The target is the DUF5626 domain-containing protein from Levilactobacillus brevis.

Target sequence: MAHSSALSWSASYTIVTSGNKIKNVSNIKVSTRLGAITKKYMVKDSASKVTLHLTRSIGAVKYQAALSAHMQKGKLYVTFT

Starting antibody Fv, numbered sequentially along each chain: VH: QVQLVQSGAEVKKPGASVKVSCKASGYTSDDLAFHWVRQAPGQGLEWMGEILRKDGKTNYNEKFNTRVTMTRDTSTSTVYMELSSLRSEDTAVYYCVLEEFLPYGGLRNYWGQGTTVTVSS VL: DIQLTQSPSFLSASVGDRVTITCSASTSVKYLEWYQQKPGKAPKLLIYTTSHLQSGVPSRFSGSGSGTEFTLTISSLQPEDFATYYCHQDSGIPDTFGQGTKLEIK

Folding the sequences together gives this model.
Amino acid sequence: MAHSSALSWSASYTIVTSGNKIKNVSNIKVSTRLGAITKKYMVKDSASKVTLHLTRSIGAVKYQAALSAHMQKGKLYVTFT
Amino acid sequence: QVQLVQSGAEVKKPGASVKVSCKASGYTSDDLAFHWVRQAPGQGLEWMGEILRKDGKTNYNEKFNTRVTMTRDTSTSTVYMELSSLRSEDTAVYYCVLEEFLPYGGLRNYWGQGTTVTVSS
Amino acid sequence: DIQLTQSPSFLSASVGDRVTITCSASTSVKYLEWYQQKPGKAPKLLIYTTSHLQSGVPSRFSGSGSGTEFTLTISSLQPEDFATYYCHQDSGIPDTFGQGTKLEIK
Repeated sequence: MAHSSALSWSASYTIVTSGNKIKNVSNIKVSTRLGAITKKYMVKDSASKVTLHLTRSIGAVKYQAALSAHMQKGKLYVTFT
Repeated sequence: QVQLVQSGAEVKKPGASVKVSCKASGYTSDDLAFHWVRQAPGQGLEWMGEILRKDGKTNYNEKFNTRVTMTRDTSTSTVYMELSSLRSEDTAVYYCVLEEFLPYGGLRNYWGQGTTVTVSS
Repeated sequence: DIQLTQSPSFLSASVGDRVTITCSASTSVKYLEWYQQKPGKAPKLLIYTTSHLQSGVPSRFSGSGSGTEFTLTISSLQPEDFATYYCHQDSGIPDTFGQGTKLEIK
């Protein structure tokens, strides 16, 4: 699953599922055209949810974002905050 | 096993400069961020800045912006913090901190042993 | 700068007690970290991203909160938990820490 801004940055990763469980996460890719990625890490929130956390700095300003994958009732829900 | 080993204690006079080194080993990720944090005697923690290992990009606490310089040597896995125009209030323990990204391990955070810098006349 | 104010600054408690420490931010922050520091030692990360335990941290520690108000809770205090605790934010430049909460044995 992936999220991107055509103007400045993108993030993606691959999940492997079995039912509502996330069995594996791989292929974590993060890039930015502006500034730098100063922090990134993956959290397993539960057996059915993972979140990639990112901090990007552009000049003296930080932007923090999260990209979540959540399996519920056999469906994948992707949220970006 | 990640280890951060810092250079030894320093005694300096006001107006001098100090350069503290921090050598990292045992990490597995190529995406690393280093921070420097200091702690004056009996006081809390104060963030000085960060440097990315990969490209050397820095962000400094504006309190120190003109006095602090952070550099890295990727061939020796060493980062440096230089603080100039030292004052008595710069007396502190200086810590290097490594943040390492692991796909399933969440955030990994490692601290060096600290370097005592004493500024006195 | 984002100021973090911890409450209380000092706390006296007994083994087995439930302990809550709060951290109040001067403006909204997205994530909060909690560190434990024992005398003569470097700080140790306990909680990151507000509520996630660092590897090796006992489950009696928990973090919660959002916006400007955050808490660290120790559900049943153990002898090794007597230390100074700091909250930390990295939502802006510079990073900042709270002033610390010293947790002492009663």

All structures and effects reported here come from computational prediction, not from measurement.

## Round 1: light-chain D90L

The binder carrying light-chain D90L is predicted to bind far more weakly than the starting design, which is the first running best. In CDR-L3, D90 forms a salt bridge with target K39 and hydrogen-bonds to target Q64 through its backbone and side chain. The leucine variant cannot be placed reliably on the target. A hydrocarbon side chain probably leaves these polar groups without a partner.

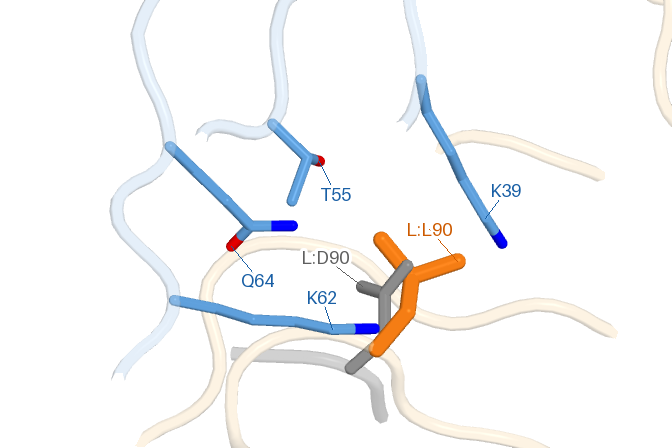
Light-chain D90L near target K39, K62 and Q64, with the old side chain in gray, the new one in orange and target residues in blue. Here and below, any dashes link polar atoms that lie close in one sampled model; the text goes by what most predictions agree on, which may be fewer bonds.

## Round 2: heavy-chain L52I + G106V, light-chain G92E

With heavy-chain L52I + G106V and light-chain G92E, the binder falls far below the running best in predicted binding. Heavy-chain L52 (CDR-H2) rests against target T38, heavy-chain G106 (CDR-H3) makes a backbone-to-backbone hydrogen bond with target M42, and light-chain G92 (CDR-L3) grazes target K62. The variant has no dependable bound structure, and the loss cannot be assigned to any one swap.

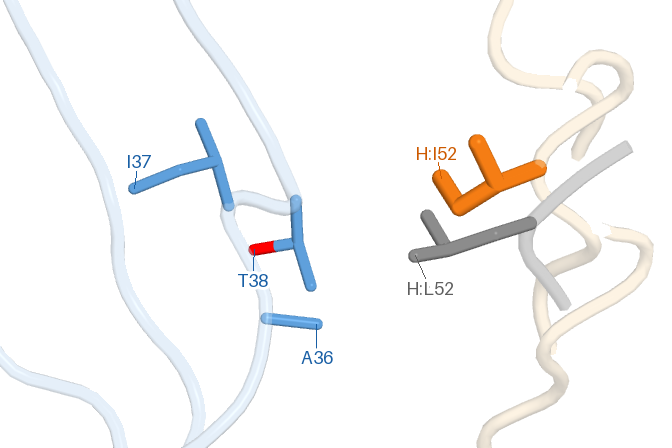
Heavy-chain L52I beside target A36, I37 and T38.

## Round 3: heavy-chain L107G

If heavy-chain L107G is applied, predicted binding drops sharply. L107, in CDR-H3, lies against target K39 and Y41, where leucine suits both the lysine's hydrocarbon stem and the aromatic ring. With glycine, the binder's position becomes uncertain. Removing the side chain likely leaves a gap and may also loosen the loop.

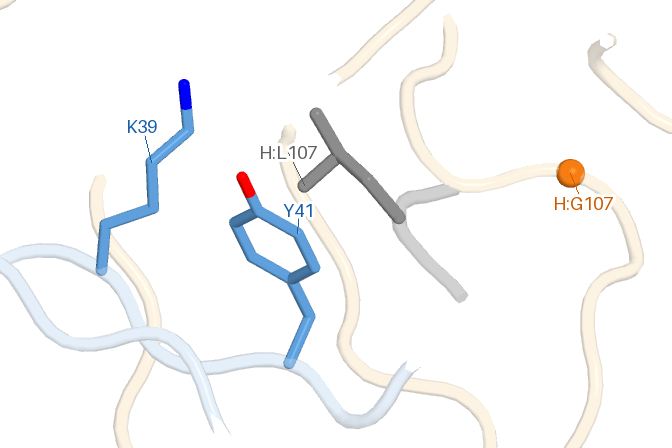
Heavy-chain L107G, laid onto the earlier design's pose, with target K39 and Y41.

## Round 4: light-chain K30E

Light-chain K30E is expected to make a far looser binder than the running best. K30, in CDR-L1, lies along target Q64 and hydrogen-bonds to the backbone of target Q64 and T81. The glutamate variant yields no trustworthy complex. Lysine can donate hydrogen bonds to backbone oxygens, whereas a negatively charged glutamate cannot and may be repelled by them.

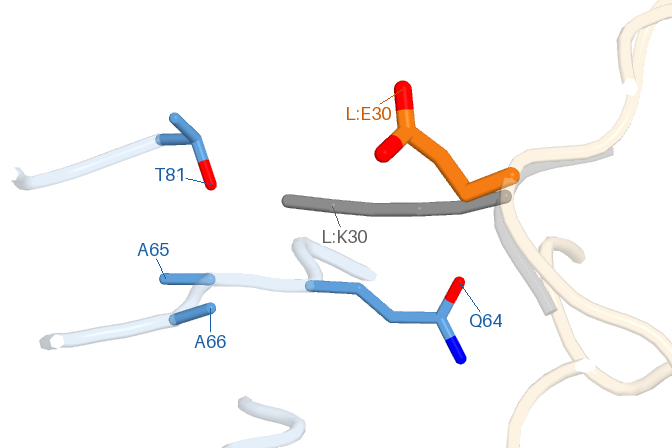
Light-chain K30E, laid onto the earlier design's pose, with target Q64, A65, A66 and T81.

## Round 5: heavy-chain G106I

The binder carrying heavy-chain G106I is predicted to underperform the running best. G106 pairs its backbone with that of target M42, and the isoleucine variant has no well-defined placement. A bulky, branched side chain may obstruct this close approach or disfavor the loop shape that glycine allows. The valine in round 2 fits this reading, although it was not tested alone.

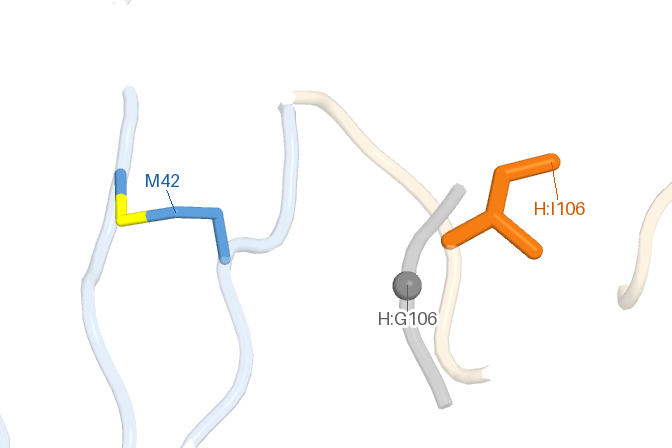
Heavy-chain G106I next to target M42.

## Round 6: light-chain Y31D

The binder with light-chain Y31D trails the running best in predicted binding. This CDR-L1 tyrosine hydrogen-bonds to target H53 and sits against both that histidine and target Q64. With aspartate, the modelled complex is unreliable. The short, charged side chain probably replaces neither the ring's broad surface nor the reach of its hydroxyl.

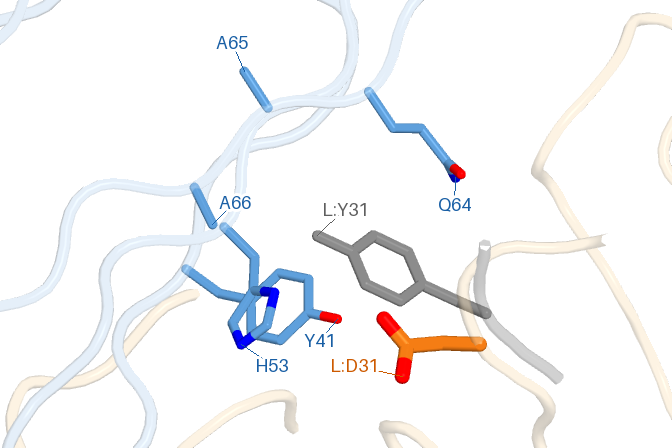
Light-chain Y31D among target Y41, H53, Q64 and A65.

## Round 7: heavy-chain D31Q

If heavy-chain D31Q is applied, predicted binding stays about flat. D31, in CDR-H1, touches target K40 and forms a salt bridge with it, while glutamine makes no consistent contact with the target. The charge pair therefore seems to contribute little, perhaps because water competes for it. The running best keeps D31.

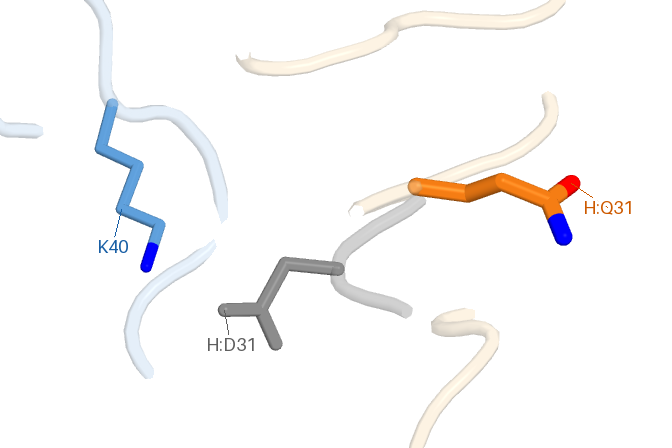
Heavy-chain D31Q near target K40.

## Round 8: light-chain D90N

Light-chain D90N is expected to give tighter binding than the running best and is carried forward. Asparagine gives up the salt bridge to target K39, keeps the hydrogen bonding to target Q64 and adds a backbone hydrogen bond to target K62. Elsewhere, light-chain K30 loses its bond to the Q64 backbone, and light-chain T49 no longer presses against target Y41.

These mixed changes do not clearly explain the gain. Taken with round 1, they suggest that position 90 needs a small polar side chain more than a charge.

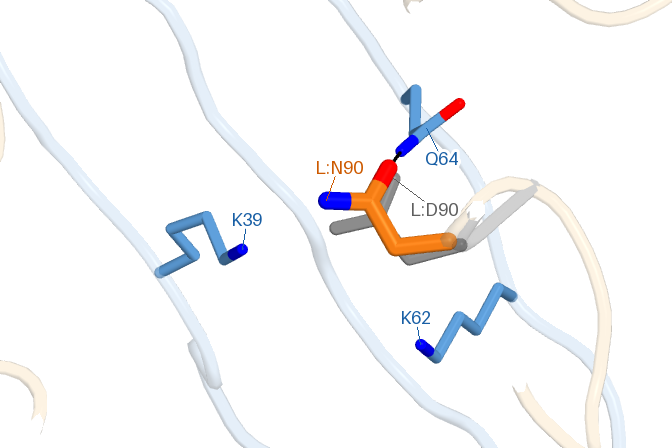
Light-chain D90N with target K39, K62 and Q64.

## Round 9: heavy-chain L52V

The binder carrying heavy-chain L52V is predicted to bind much more weakly than the running best. Leucine contacts target T38, whereas the valine variant cannot be positioned with confidence. Valine is shorter and branches closer to the backbone, which may alter the fit in this design, but the contacts do not establish a cause.

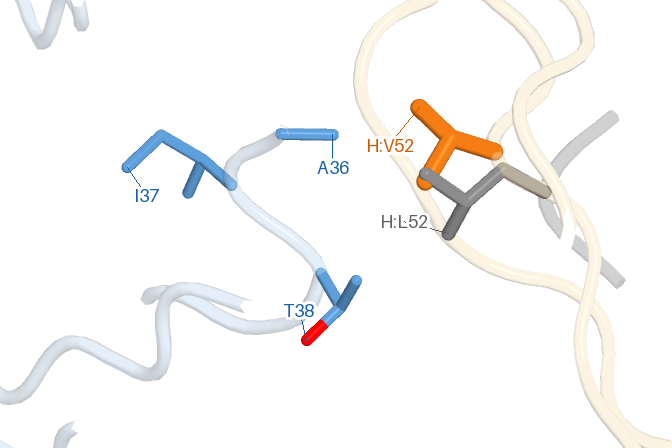
Heavy-chain L52V beside target A36, I37 and T38.

## Round 10: heavy-chain N59E + Y104R, light-chain S91A

With heavy-chain N59E + Y104R and light-chain S91A, the binder is expected to fall far short of the running best. Heavy-chain N59 (CDR-H2) hydrogen-bonds to target S57, heavy-chain Y104 (CDR-H3) lies against target V25, and light-chain S91 (CDR-L3) hydrogen-bonds to target Q64. No reliable complex emerges for the variant. The swaps change a polar partner, put a charge beside a nonpolar residue and remove a hydroxyl, but their separate effects are unknown.

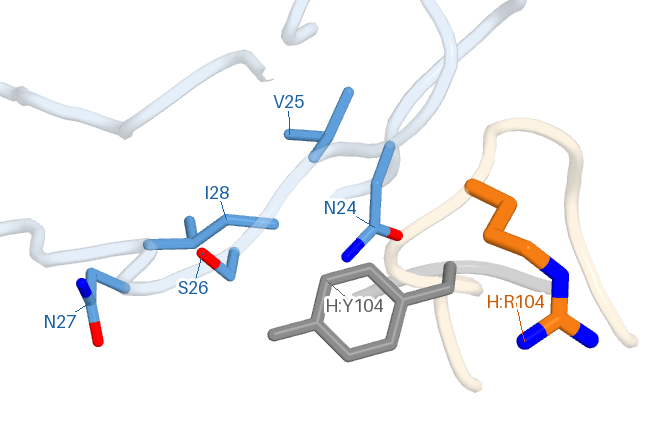
Heavy-chain Y104R alongside target N24 through I28.

## Round 11: light-chain K30R

If light-chain K30R is applied, predicted binding goes up, and the variant becomes the running best. At this stage K30 only lies against target Q64 and A65. Arginine keeps that packing, restores hydrogen bonds to the backbone of target Q64 and T81, and makes a further bond to T81. Its length and broad, positively charged tip likely let it reach several acceptors at once.

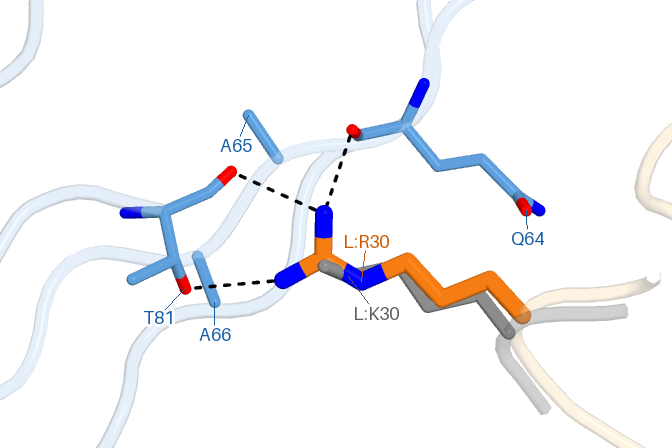
Light-chain K30R with target Q64, A65, A66 and T81.

## Round 12: heavy-chain K57T

The heavy-chain K57T variant is predicted to bind more tightly than the running best and is kept. In the preceding design, this CDR-H2 lysine only brushes target G35 and A36, whereas threonine settles against A36. Heavy-chain E50 also gains contact with target T38, and heavy-chain L107 regains contact with target K39. A compact, uncharged side chain may let the loop sit closer to these small target residues.

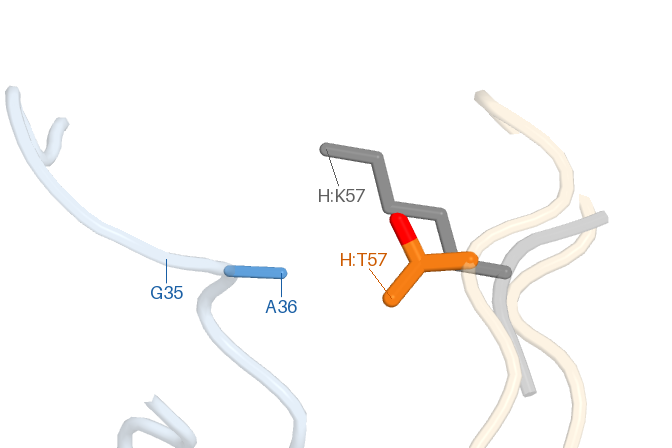
Heavy-chain K57T near target G35 and A36.

## Round 13: heavy-chain L52V

The binder carrying heavy-chain L52V, now alongside the swaps from rounds 11 and 12, is predicted to bind far more weakly than the running best. This time valine is modelled against target T38, just as leucine is. The contacts therefore do not explain the loss, although it agrees with round 9.

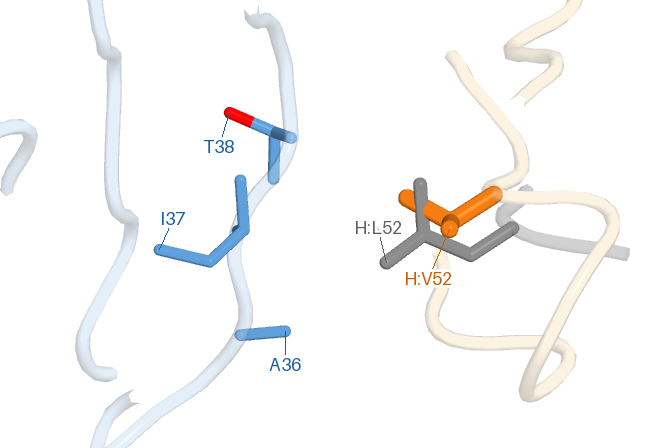
Heavy-chain L52V with target A36, I37 and T38.

## Round 14: light-chain R30Q

The binder with light-chain R30Q lags far behind the running best in predicted binding. Glutamine still touches target Q64, but lacks arginine's hydrogen bonds to target Q64 and T81 and its contact with target A65. The disruption extends to neighbors: light-chain Y31 loses its bond to target H53 and its packing against Q64, and light-chain N90 loses its backbone bond to Q64. The long, positive side chain appears to steady this whole patch.

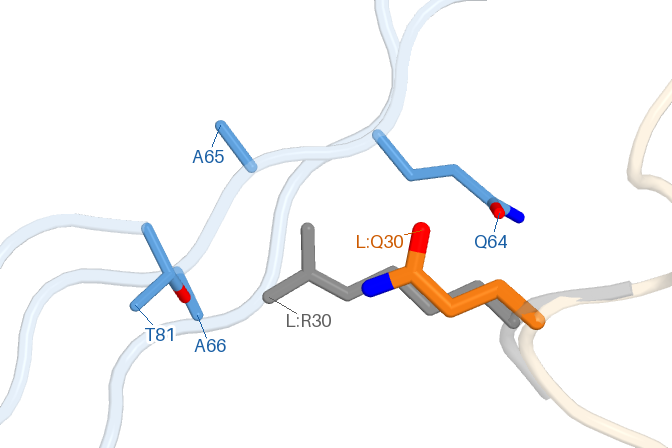
Light-chain R30Q with target Q64, A65, A66 and T81.

## Round 15: light-chain R30T

If light-chain R30T is applied, predicted binding goes down. Threonine hydrogen-bonds to target Q64 but does not reach target A65 or T81 as arginine does. The remaining bond may be why the loss is smaller than with glutamine. All the variants at this position fit a preference for length combined with positive charge.

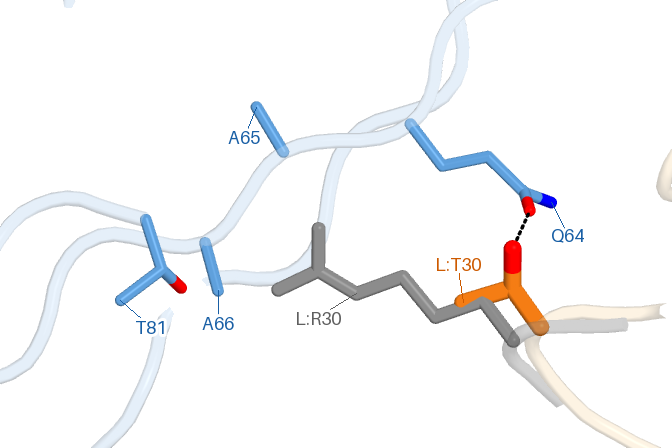
Light-chain R30T with target Q64, A65, A66 and T81.

## Round 16: light-chain N90D

Light-chain N90D is about level with the running best in predicted binding, so N90 stays. Aspartate retains the hydrogen bonds to target Q64 and recovers the salt bridge to target K39, but light-chain E33 loses its own bridge to that lysine. One acidic partner seems simply to replace the other. The advantage of asparagine in round 8 thus appears to depend on the surrounding sequence.

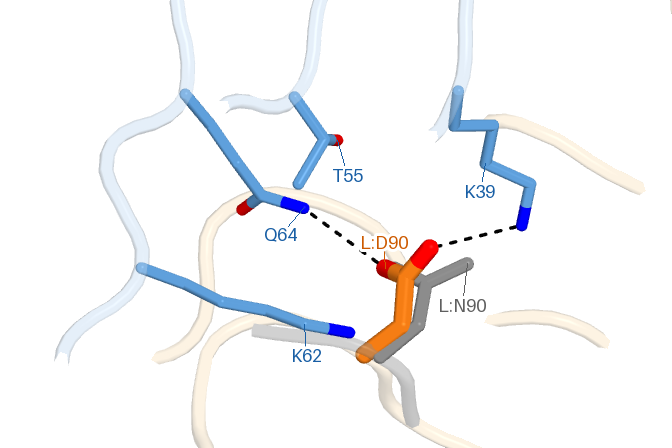
Light-chain N90D with target K39, K62 and Q64.

## Round 17: heavy-chain L52V + Y104M, light-chain D95N

The binder carrying heavy-chain L52V + Y104M and light-chain D95N is predicted to outperform the running best, and all three swaps are kept. Heavy-chain V52 preserves the contact with target T38. At heavy-chain position 104, tyrosine lies against target V25 and M42, while the more flexible methionine lies against target V25, K44 and V50. Light-chain position 95, in CDR-L3, trades a salt bridge with target K62 for a hydrogen bond, and light-chain Y31 gains a bond to the backbone of target A65.

No single swap can be credited. Because L52V alone is strongly unfavorable in rounds 9 and 13, its companions may offset its cost or change how it fits.

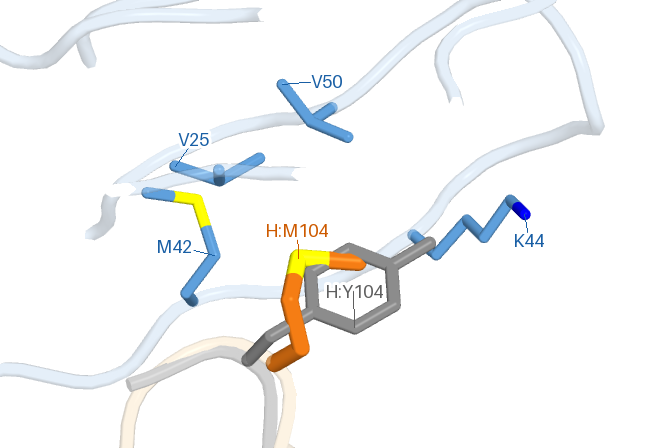
Heavy-chain Y104M with target V25, M42, K44 and V50.

## The final design

The best design overall is that of round 17, with heavy-chain L52V + K57T + Y104M and light-chain K30R + D90N + D95N. Its interface is modelled with confidence, and its predicted binding is far stronger than that of the starting design.

Final sequence: VH: QVQLVQSGAEVKKPGASVKVSCKASGYTSDDLAFHWVRQAPGQGLEWMGEIVRKDGTTNYNEKFNTRVTMTRDTSTSTVYMELSSLRSEDTAVYYCVLEEFLPMGGLRNYWGQGTTVTVSS VL: DIQLTQSPSFLSASVGDRVTITCSASTSVRYLEWYQQKPGKAPKLLIYTTSHLQSGVPSRFSGSGSGTEFTLTISSLQPEDFATYYCHQNSGIPNTFGQGTKLEIK

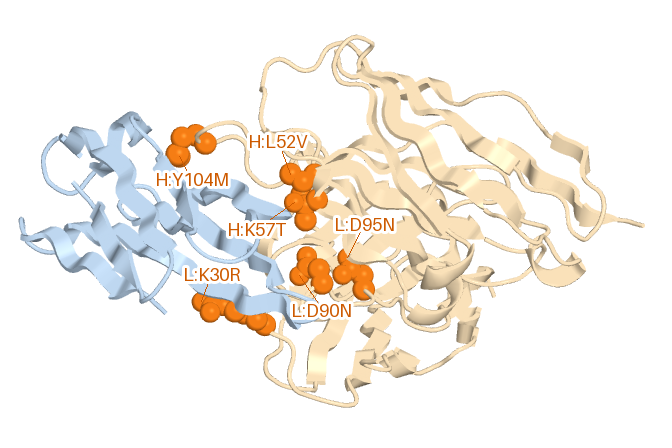
The whole final complex, with the target in pale blue, the binder in pale orange and the side chains that differ from the start as orange spheres.

## What the target wants from a binder

The predictions favor a polar light-chain network around target Q64. Position 30 does best with arginine, long and positive enough to reach target T81 as well. Position 31 favors tyrosine over aspartate against target H53 and Q64, and position 90 favors a small polar residue, either asparagine or aspartate.

On the heavy chain, the predictions favor glycine at 106 for backbone pairing with target M42, leucine at 107 against target K39 and Y41, and a compact threonine at 57 against target A36. Leucine is the safer choice at 52, since valine appears in an improved design only with other swaps. Methionine at 104 fits beside target V25 and V50, though its own contribution is unresolved. Heavy-chain F101 contacts target I28, K40, Y41 and L52 but is never varied.

Salt bridges to the target's lysines are not automatically gains: the one to K40 appears dispensable, and K39 seems equally content with light-chain E33 or D90. The predictions argue against an acidic or neutral residue at light-chain 30, aspartate at light-chain 31, leucine at light-chain 90, bulk at heavy-chain 106, loss of the side chain at heavy-chain 107, and heavy-chain L52V on its own.